Mutations in an antibody Fv directed at a bacterial carboxymuconolactone decarboxylase-like domain-containing protein

Target sequence: MKKKLPSRYEKFRKDFPAVMDAYEKLGKNCIGAGPLSKKECALVKLGIAVGAGHEGAVHAHTRRALEAGIKPSEIKHAVLMATTTIGFPRMMAALSWADDVLCKCECGCDSKK

Starting Fv, numbered sequentially along the heavy (H:) and light (L:) chains, whose prefixes distinguish its residues from the target's: VH: QVQLQQSRAELARPGASVKMSCKASGYSLDNARIQWVKQRPGQALEWIGYIDAWDDETKNNQKFKDKATLTADKSSSTAYMQLSSLTSDDSAVYYCARRKELDIYWGQGTTLTVSS VL: DIVLTQSPAILSVTPGDSVSLSCRASQSIGEDLHWYQQRSHESPRLLITYASIRASGIPSRFSGNGSGTDFTLNINSVETEDFGMYFCQQDHNDIATFGGGTKLEIK

Folding the sequences together gives this model.
Amino acid sequence: MKKKLPSRYEKFRKDFPAVMDAYEKLGKNCIGAGPLSKKECALVKLGIAVGAGHEGAVHAHTRRALEAGIKPSEIKHAVLMATTTIGFPRMMAALSWADDVLCKCECGCDSKK
Amino acid sequence: QVQLQQSRAELARPGASVKMSCKASGYSLDNARIQWVKQRPGQALEWIGYIDAWDDETKNNQKFKDKATLTADKSSSTAYMQLSSLTSDDSAVYYCARRKELDIYWGQGTTLTVSS
Amino acid sequence: DIVLTQSPAILSVTPGDSVSLSCRASQSIGEDLHWYQQRSHESPRLLITYASIRASGIPSRFSGNGSGTDFTLNINSVETEDFGMYFCQQDHNDIATFGGGTKLEIK
């Protein structure tokens, strides 16, 4: 399993708590603005991170999804949906980033060789 | 490191209510589901329900629907469970737990004793 | 509600033995099954999540497999610290239930 440390994001939160509080409040208002469920919104945000090709964003949204009760199979499905929109190679890259969090399944969580 | 610190042991009489707390420590608590679990001495674990600290959504085991009320105070990072109309069957250890990525962290438990 | 049935109820073994604990669900739960160890007077400790993923700090002698309705926890070469209670838990559709437990005891 690849080790990814979210320390830069956590450092930003510690250094600028008022900014992060405002950002998180905006995020909550976006989630509450329409009829999608919280889980549906989380999967949409993960899909946006996948489409943008941002490794750290895919890590972060995968972690948030797990904590909100979204299952690993649902996360993988959301990443796979990108295949016909951004292409197979970029989808595979995003899948590897999600797997950094999900304990890459090829090894049955017996990671790293 | 995420830690869940639960309130002290409670002694109560039948018919009373008690309110227990579960305080989370750490920086990433804004998207947490806090689970509550009952265990009587020598018995299996029973799921009571959860509260989502993000939006106060709750789900309960039907068995505990009228027994347990789950709330949260986001400003203090504390989840609460109130047990009402206590009987001797409510004597147990009560745990809170939460998921952080692929791990689940448990509080130390709060022992409730209901006696005449 | 989804019922989880654990077997055997008690498993007596000698350190060094390899064992398998069973958990069966009354309906399909995909891979939404988690295994816990509980020693006397302690909080439960997560061993395996989502059927097969080891939690942080769990020794490699613990492994899990299964999907749908039949799940197994494997302990290769039981050590003295492994004796105690083992519970399975599912949270399919955000409604959780626990199995009745398997006691792993020294023979």
């Amino acid at each position: 399993m690849k080790k990814k440390l979210p320390s830069r994001y956590e450092k930003f939160r510690k250094d600028f708590p008022a900014v992060m509080d405002a950002y998180e409040k905006l995020g909550k208002n976006c989630i509450g603005a329409g009829p999608l469920s919280k889980k549906e919104c989380a999967l949409v945000k993960l899909g946006i991170a996948v489409g943008a090709g941002h490794e750290g964003a895919v890590h972060a949204h995968t972690r948030r999804a797990l904590e909100a009760g979204i299952k690993p199979s649902e996360i993988k499905h959301a990443v796979l949906m990108a295949t016909t929109t951004i292409g197979f190679p970029r989808m595979m890259a995003a899948l590897s980033w999600a797997d950094d969090v999900l304990c890459k399944c090829e090894c049955g969580c017996d990671s790293k060789k | 490191q995420v830690q869940l610190q639960q309130s002290r042991a409670e002694l109560a009489r039948p018919g009373a209510s008690v309110k227990m707390s579960c305080k989370a420590s750490g920086y990433s608590l804004d998207n947490a589901r806090i689970q509550w679990v009952k265990q009587r001495p020598g018995q299996a674990l029973e799921w009571i329900g959860y509260i989502d600290a993000w939006d106060d959504e709750t789900k309960n085991n039907q068995k505990f629907k009228d027994k347990a009320t789950l709330t949260a105070d986001k400003s203090s990072s504390t989840a609460y469970m109130q047990l009402s109309s206590l009987t001797s069957d409510d004597s147990a250890v009560y745990y809170c737990a939460r998921r952080k990525e692929l791990d689940i962290y448990w509080g130390q438990g709060t022992t409730l004793t209901v006696s005449s | 509600d989804i019922v989880l049935t654990q077997s055997p109820a008690i498993l007596s073994v000698t350190p060094g033995d390899s064992v398998s604990l069973s958990c069966r669900a009354s309906q399909s739960i995909g891979e939404d099954l988690h295994w816990y160890q509980q020693r006397s007077h302690e909080s439960p400790r997560l061993l395996i999540t989502y059927a097969s993923i080891r939690a942080s700090g769990i020794p490699s002698r613990f492994s899990g497999n299964g999907s749908g309705t039949d799940f197994t926890l494997n302990i290769n070469s039981v050590e003295t610290e492994d004796f105690g209670m083992y519970f399975c838990q599912q949270d399919h559709n955000d409604i959780a239930t626990f199995g009745g437990g398997t006691k792993l005891e020294i023979k």

All structures and binding outcomes here were predicted by computation, and none was measured.

1. H:R33W left the binder's predicted hold on the target far looser than in the starting design. H:Arg33, in CDR-H1, had lain near the like charge of Lys39, so replacing it might have relieved a repulsion, yet the variant could not be placed reliably on the target. The old contact did not explain this; the rigid indole may have fitted poorly where a flexible side chain had been. The starting design was kept.

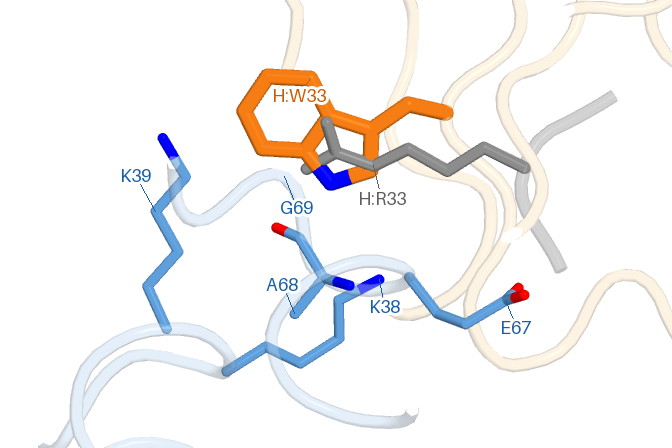
H:R33W near Lys39, Glu67 and Ala68, with the old side chain in gray, the new one in orange and target residues in blue. Here and below, any dashes link polar atoms that lie close in one sampled model; the text counts only contacts that most of the models share.

2. The H:W54D and H:R99H mutations together severely compromised predicted affinity. H:Trp54, in CDR-H2, had rested against Lys28, Ile31 and Lys38, whereas H:Arg99, in CDR-H3, had only grazed Leu66 and Glu67. No dependable binding mode emerged. A small carboxylate is a poor partner for isoleucine, which made position 54 the likelier cause, although the changes were not separated. Both were discarded.

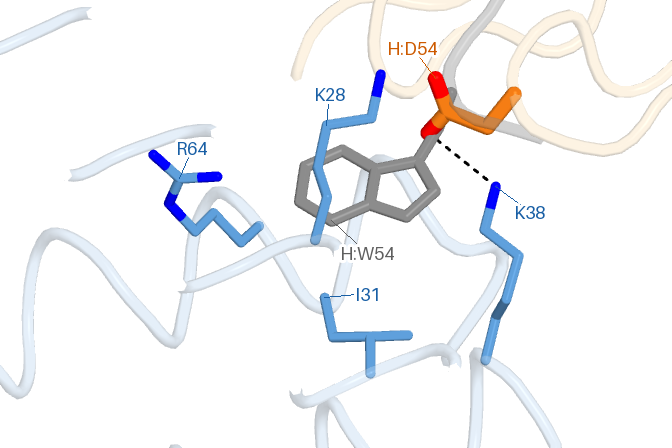
H:W54D beside Lys28, Ile31 and Lys38.

3. With H:L102M, predicted binding came out stronger than for the starting design. In CDR-H3, methionine kept the leucine's contacts with the target's Leu66 and Leu102. Elsewhere, H:Arg99 settled against Leu66, H:Glu101 met Val101, and L:Asp32 formed a salt bridge with Lys71. The longer, unbranched side chain probably adapted better to this nonpolar patch and let neighboring residues seat more closely. This became the best design so far.

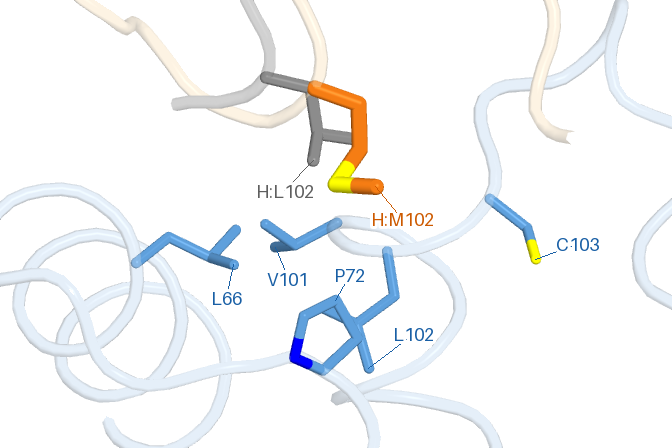
H:L102M among the target's Leu66, Pro72, Val101 and Leu102.

4. H:R33G with L:H92F loosened the modelled hold greatly relative to the best design so far. In that design, H:Arg33 lay against Ala68 and hydrogen-bonded to its backbone, while L:His92, in CDR-L3, scarcely reached Lys71. The variant had no trustworthy pose. Glycine could supply neither of the arginine's interactions, and this result, taken with trial 1, suggested that more than bulk was at issue. The phenylalanine may also have contributed, and neither change was kept.

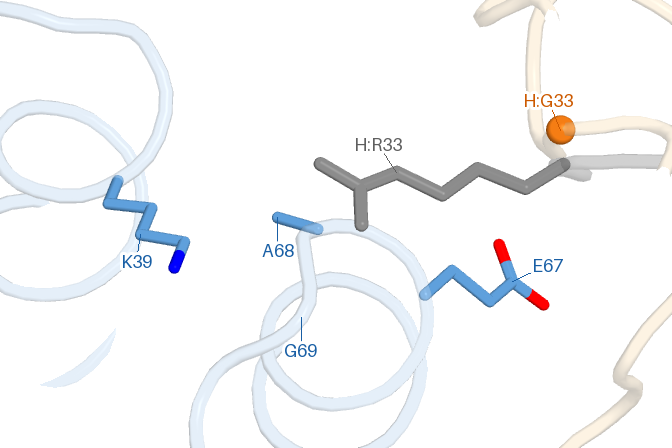
H:R33G near Lys39, Glu67, Ala68 and Gly69.

5. The H:E57P and L:H92V mutations sharply reduced expected affinity. H:Glu57, in CDR-H2, had formed a salt bridge with Lys38, and the model found no convincing arrangement for the variant. Proline removed the charge and could have distorted the backbone. However, L:His92 had now been replaced in two badly weakened variants, so a structural role for it remained possible despite its marginal contact. The pair was dropped.

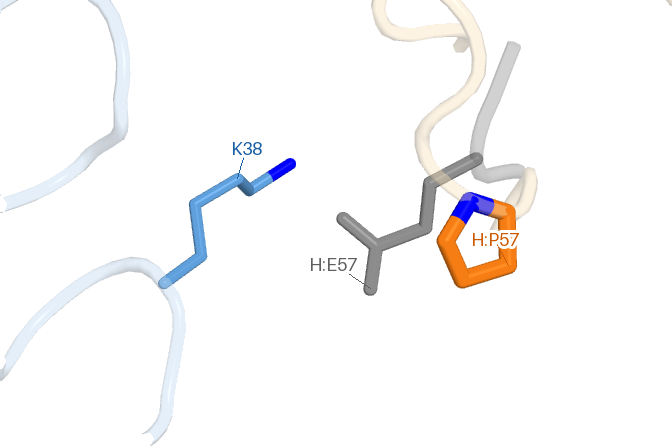
H:E57P near Lys38, with the variant laid onto the earlier design's pose.

6. With H:K100Y and L:G30E, computed binding came out stronger than for the best design so far. In CDR-H3, a lysine that only brushed Glu67 became a tyrosine lying against Arg63. In CDR-L1, glutamate formed a salt bridge with Lys71 where glycine had made no lasting contact. L:Glu31 also engaged Lys71 and Ser73, while L:Asp91 lost its bonds to Lys71 and H:Arg33 no longer sat close to Lys39. Either the added acid beside Lys71 or the removal of a positive charge near Arg63 could have helped. Both mutations were carried forward.

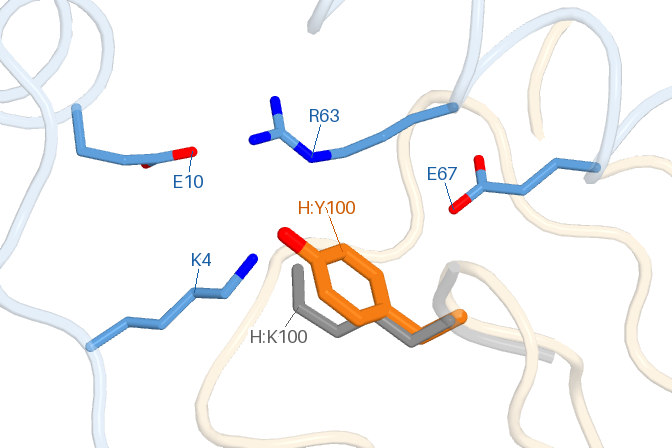
H:K100Y beside Arg63 and Glu67.

7. H:N31Y with H:W54M tightened the predicted hold further. In CDR-H1, tyrosine preserved the asparagine's contact with Arg64 while offering a broader face. H:Met54 still lay against Ile31 and Lys38, but gave up the tryptophan's packing and backbone hydrogen bond with Lys28. H:Asp30 gained a hydrogen bond to Tyr9, and H:Lys74 no longer approached the like-charged Lys28. The credit could not be divided, but position 54 evidently did not need a ring; nonpolar cover for Ile31 seemed sufficient. This became the best design so far.

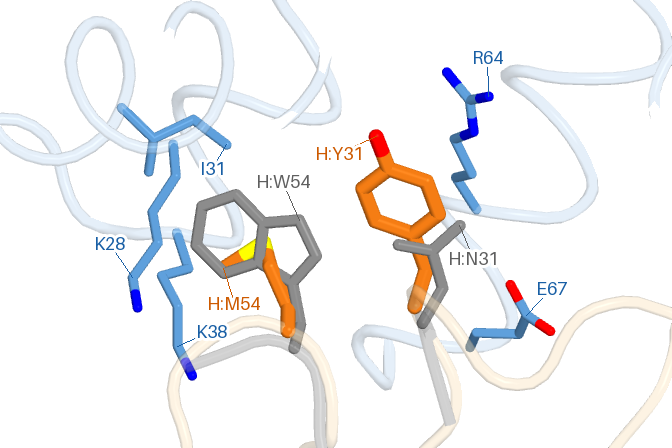
H:W54M and H:N31Y with the target's Lys28, Ile31, Lys38 and Arg64.

8. The H:D30Y and L:I53Y mutations boosted predicted affinity. H:Asp30, in CDR-H1, had bonded to Tyr9 and Arg13 but sat near the like charge of Glu24. Tyrosine instead rested on Glu24 and hydrogen-bonded to its backbone. In CDR-L2, an isoleucine that hardly reached Pro72 became a tyrosine that lay against it and hydrogen-bonded to Lys76. Relief of repulsion and the ring's contact with proline plausibly outweighed the losses, which included H:Met54 packing on Lys38 and the salt bridges from H:Glu101 to Lys4 and L:Glu31 to Lys71. Both mutations were retained.

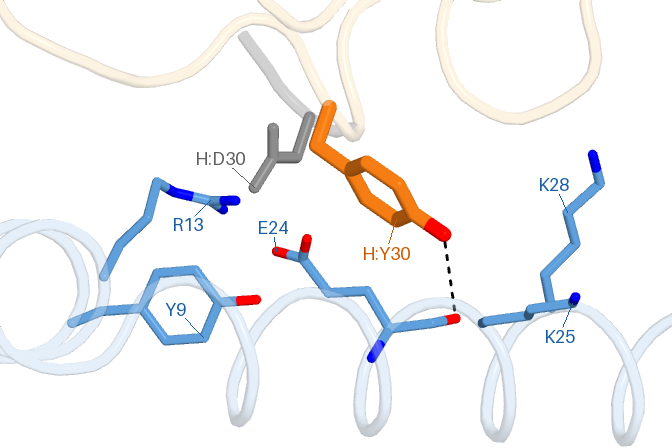
H:D30Y among Tyr9, Arg13, Glu24 and Lys28.

9. With H:Y30V, modelled binding was about equal to that of the best design so far. Valine kept the packing on Glu24 without the backbone hydrogen bond, and H:Met54 regained contact with Lys38. The ring and its hydrogen bond thus appeared dispensable, and any benefit at position 30 more likely came from a neutral side chain beside Glu24. The tyrosine stayed.

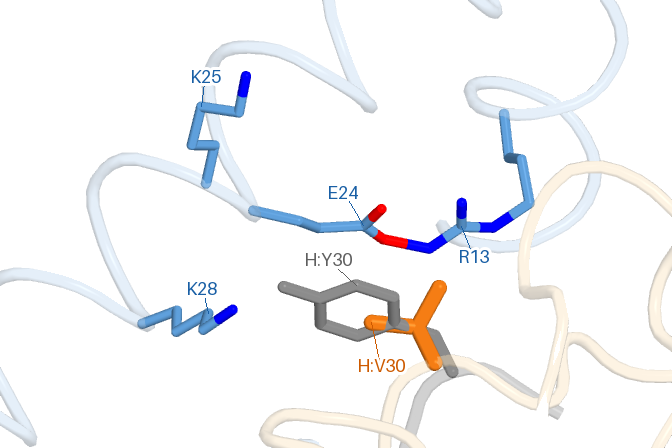
H:Y30V beside Arg13, Glu24 and Lys28.

10. H:Y31W with H:E101D left the predicted hold much as it was. Tryptophan maintained the contact with Arg64 and added a hydrogen bond to Tyr9. In CDR-H3, the shorter aspartate still touched Arg63 and Val101 and kept the salt bridge to Arg63, but lost the one to Lys104. Unless opposing effects cancelled, either aromatic residue served at position 31 and either acid at 101. Neither change was adopted.

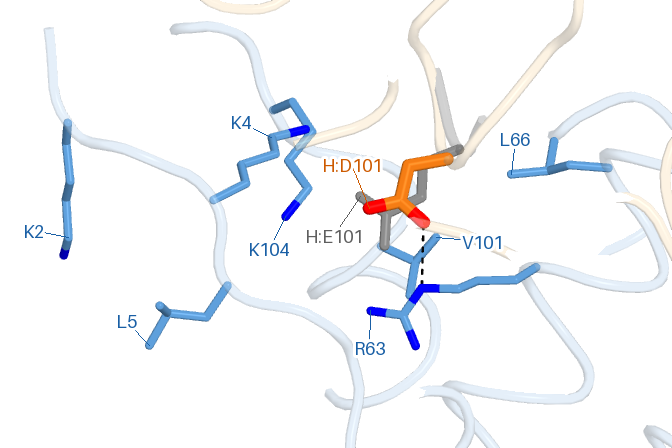
H:E101D near Arg63, Val101 and Lys104.

11. The H:R99M and L:E31G mutations compromised computed affinity. Methionine lay against Leu66 as the arginine had, whereas glycine lost both the packing on Lys71 and the hydrogen bond to Ser73. The visible damage was therefore in CDR-L1, though loss of the arginine's charge might also have mattered. The pair was rejected.

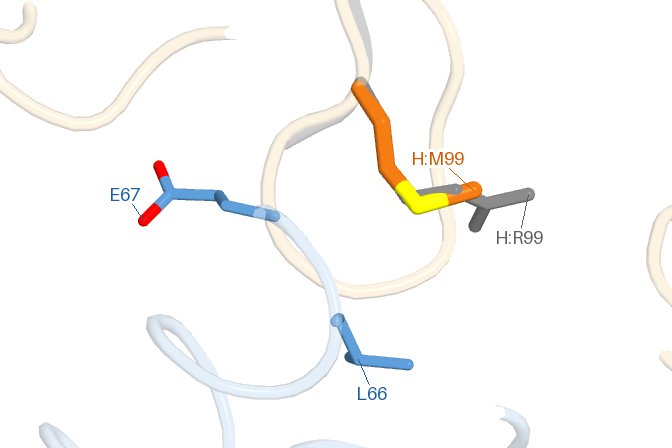
H:R99M beside Leu66 and Glu67.

12. With H:Y100H and L:D32S, expected binding roughly matched that of the best design so far. Histidine only skimmed Arg63 and Glu67, where tyrosine had pressed against Arg63. In CDR-L1, serine replaced the aspartate's packing and salt bridge at Lys71 with a hydrogen bond. L:His92 also bonded to Lys71, and L:Glu31 to the backbone of Ser73. These new bonds may have offset the losses, suggesting that Lys71 accepted alternative polar partners. The best design so far stood.

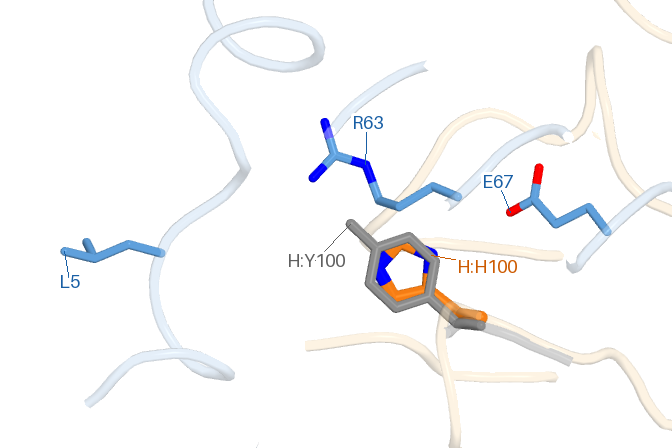
H:Y100H near Arg63 and Glu67.

13. H:S28A with L:R54Q left the modelled hold essentially unchanged. In CDR-H1, alanine kept the serine's contact with Arg13 and its hydrogen bond to Glu10, which came from the binder's backbone and needed no hydroxyl. In CDR-L2, glutamine lost only a glancing contact with Cys105. Neither original side chain appeared critical, and the mutations were not carried forward.

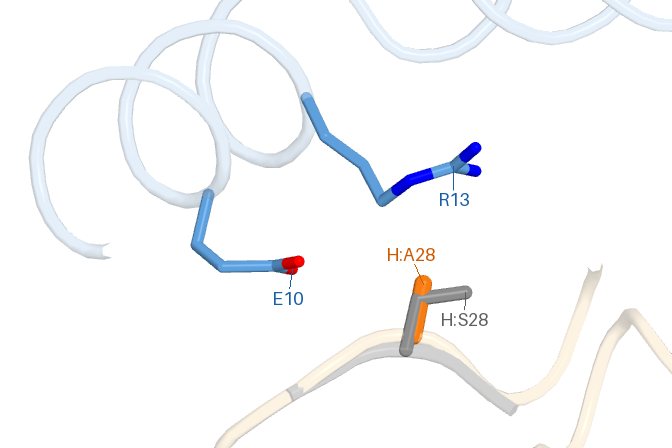
H:S28A beside Glu10 and Arg13.

14. The H:R33Y and L:E31L mutations lowered predicted affinity. Tyrosine lay against Glu67 and Ala68 and removed the like charge near Lys39, but lacked the hydrogen bond to the Ala68 backbone. Leucine made no stable target contact, forfeiting those with Lys71 and Ser73. H:Tyr31 gained contact with Tyr9, while L:Tyr53 lost its bond to Lys76. Both mutated positions had given up a hydrogen bond, so either could have been responsible. Both changes were discarded.

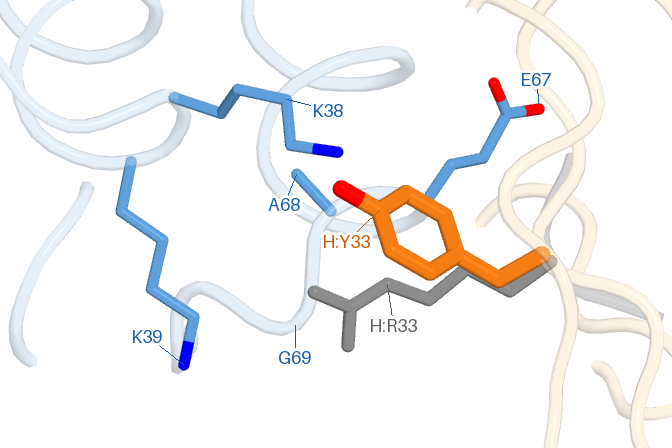
H:R33Y near Lys39, Glu67 and Ala68.

15. With H:E101W and H:M102L, predicted binding came out weaker than for the best design so far. Tryptophan touched Arg63 and Lys113 but lost the Val101 contact and the salt bridges to Arg63 and Lys104. Leucine kept the target's Leu66 and Leu102 but did not reach Pro72 as methionine now did, and H:Tyr100 slipped off Arg63. Undoing the favorable change of trial 3 probably accounted for some of the decline, and losing the acid may have added to it. Neither mutation was kept.

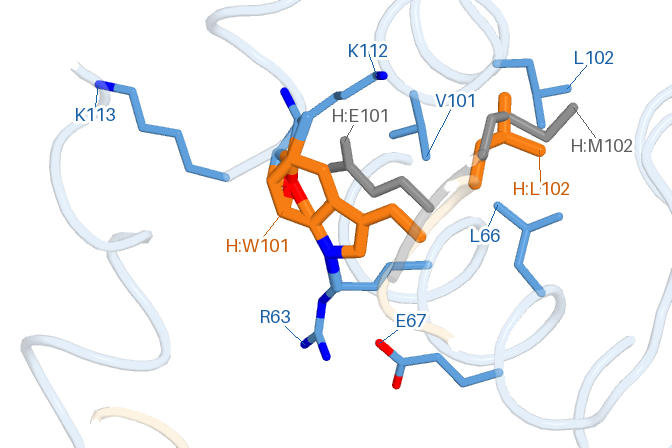
H:E101W and H:M102L among the target's Arg63, Leu66, Val101, Leu102 and Lys113.

The best design overall came from trial 8 and carried H:D30Y, H:N31Y, H:W54M, H:K100Y, H:L102M, L:G30E and L:I53Y. It was predicted to bind far more strongly than the starting design, through a confidently modelled interface.

Final sequence: VH: QVQLQQSRAELARPGASVKMSCKASGYSLYYARIQWVKQRPGQALEWIGYIDAMDDETKNNQKFKDKATLTADKSSSTAYMQLSSLTSDDSAVYYCARRYEMDIYWGQGTTLTVSS VL: DIVLTQSPAILSVTPGDSVSLSCRASQSIEEDLHWYQQRSHESPRLLITYASYRASGIPSRFSGNGSGTDFTLNINSVETEDFGMYFCQQDHNDIATFGGGTKLEIK

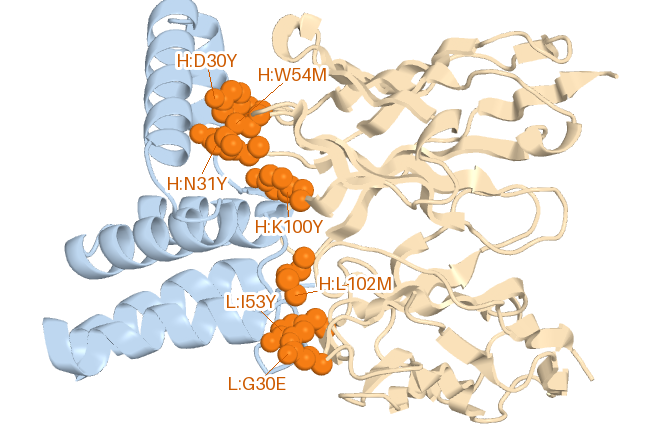
The whole final complex, with the target in pale blue, the binder in pale orange and side chains that differ from the start as orange spheres.

The predictions favored a binder that met this target's basic residues with acids and its nonpolar patches with flexible side chains. H:Met102, against Leu66, Pro72 and Leu102, was the only gain isolated by a single mutation. Acids at H:52, H:55 and H:57 faced Lys38, those at L:30 to L:32 surrounded Lys71, L:Asp94 paired with Lys39, and either acid at H:101 served Arg63. H:Arg98 supplied the opposite charge for Glu67. The preferred designs also had an aromatic residue at H:31 against Arg64, a neutral one at H:30 beside Glu24, a nonpolar one at H:54 over Ile31, and tyrosines at L:50 and L:53 against Pro72. H:28, H:100, L:32 and L:54 tolerated the modest changes tested.

The predictions argued most consistently against replacing H:Arg33, despite its proximity to Lys39, or L:Glu31, although the latter was never changed alone. Aspartate at H:54, proline at H:57, tryptophan at H:101 and substitutions at H:99 or L:92 also warranted caution, since they appeared only in double mutants predicted to bind more weakly.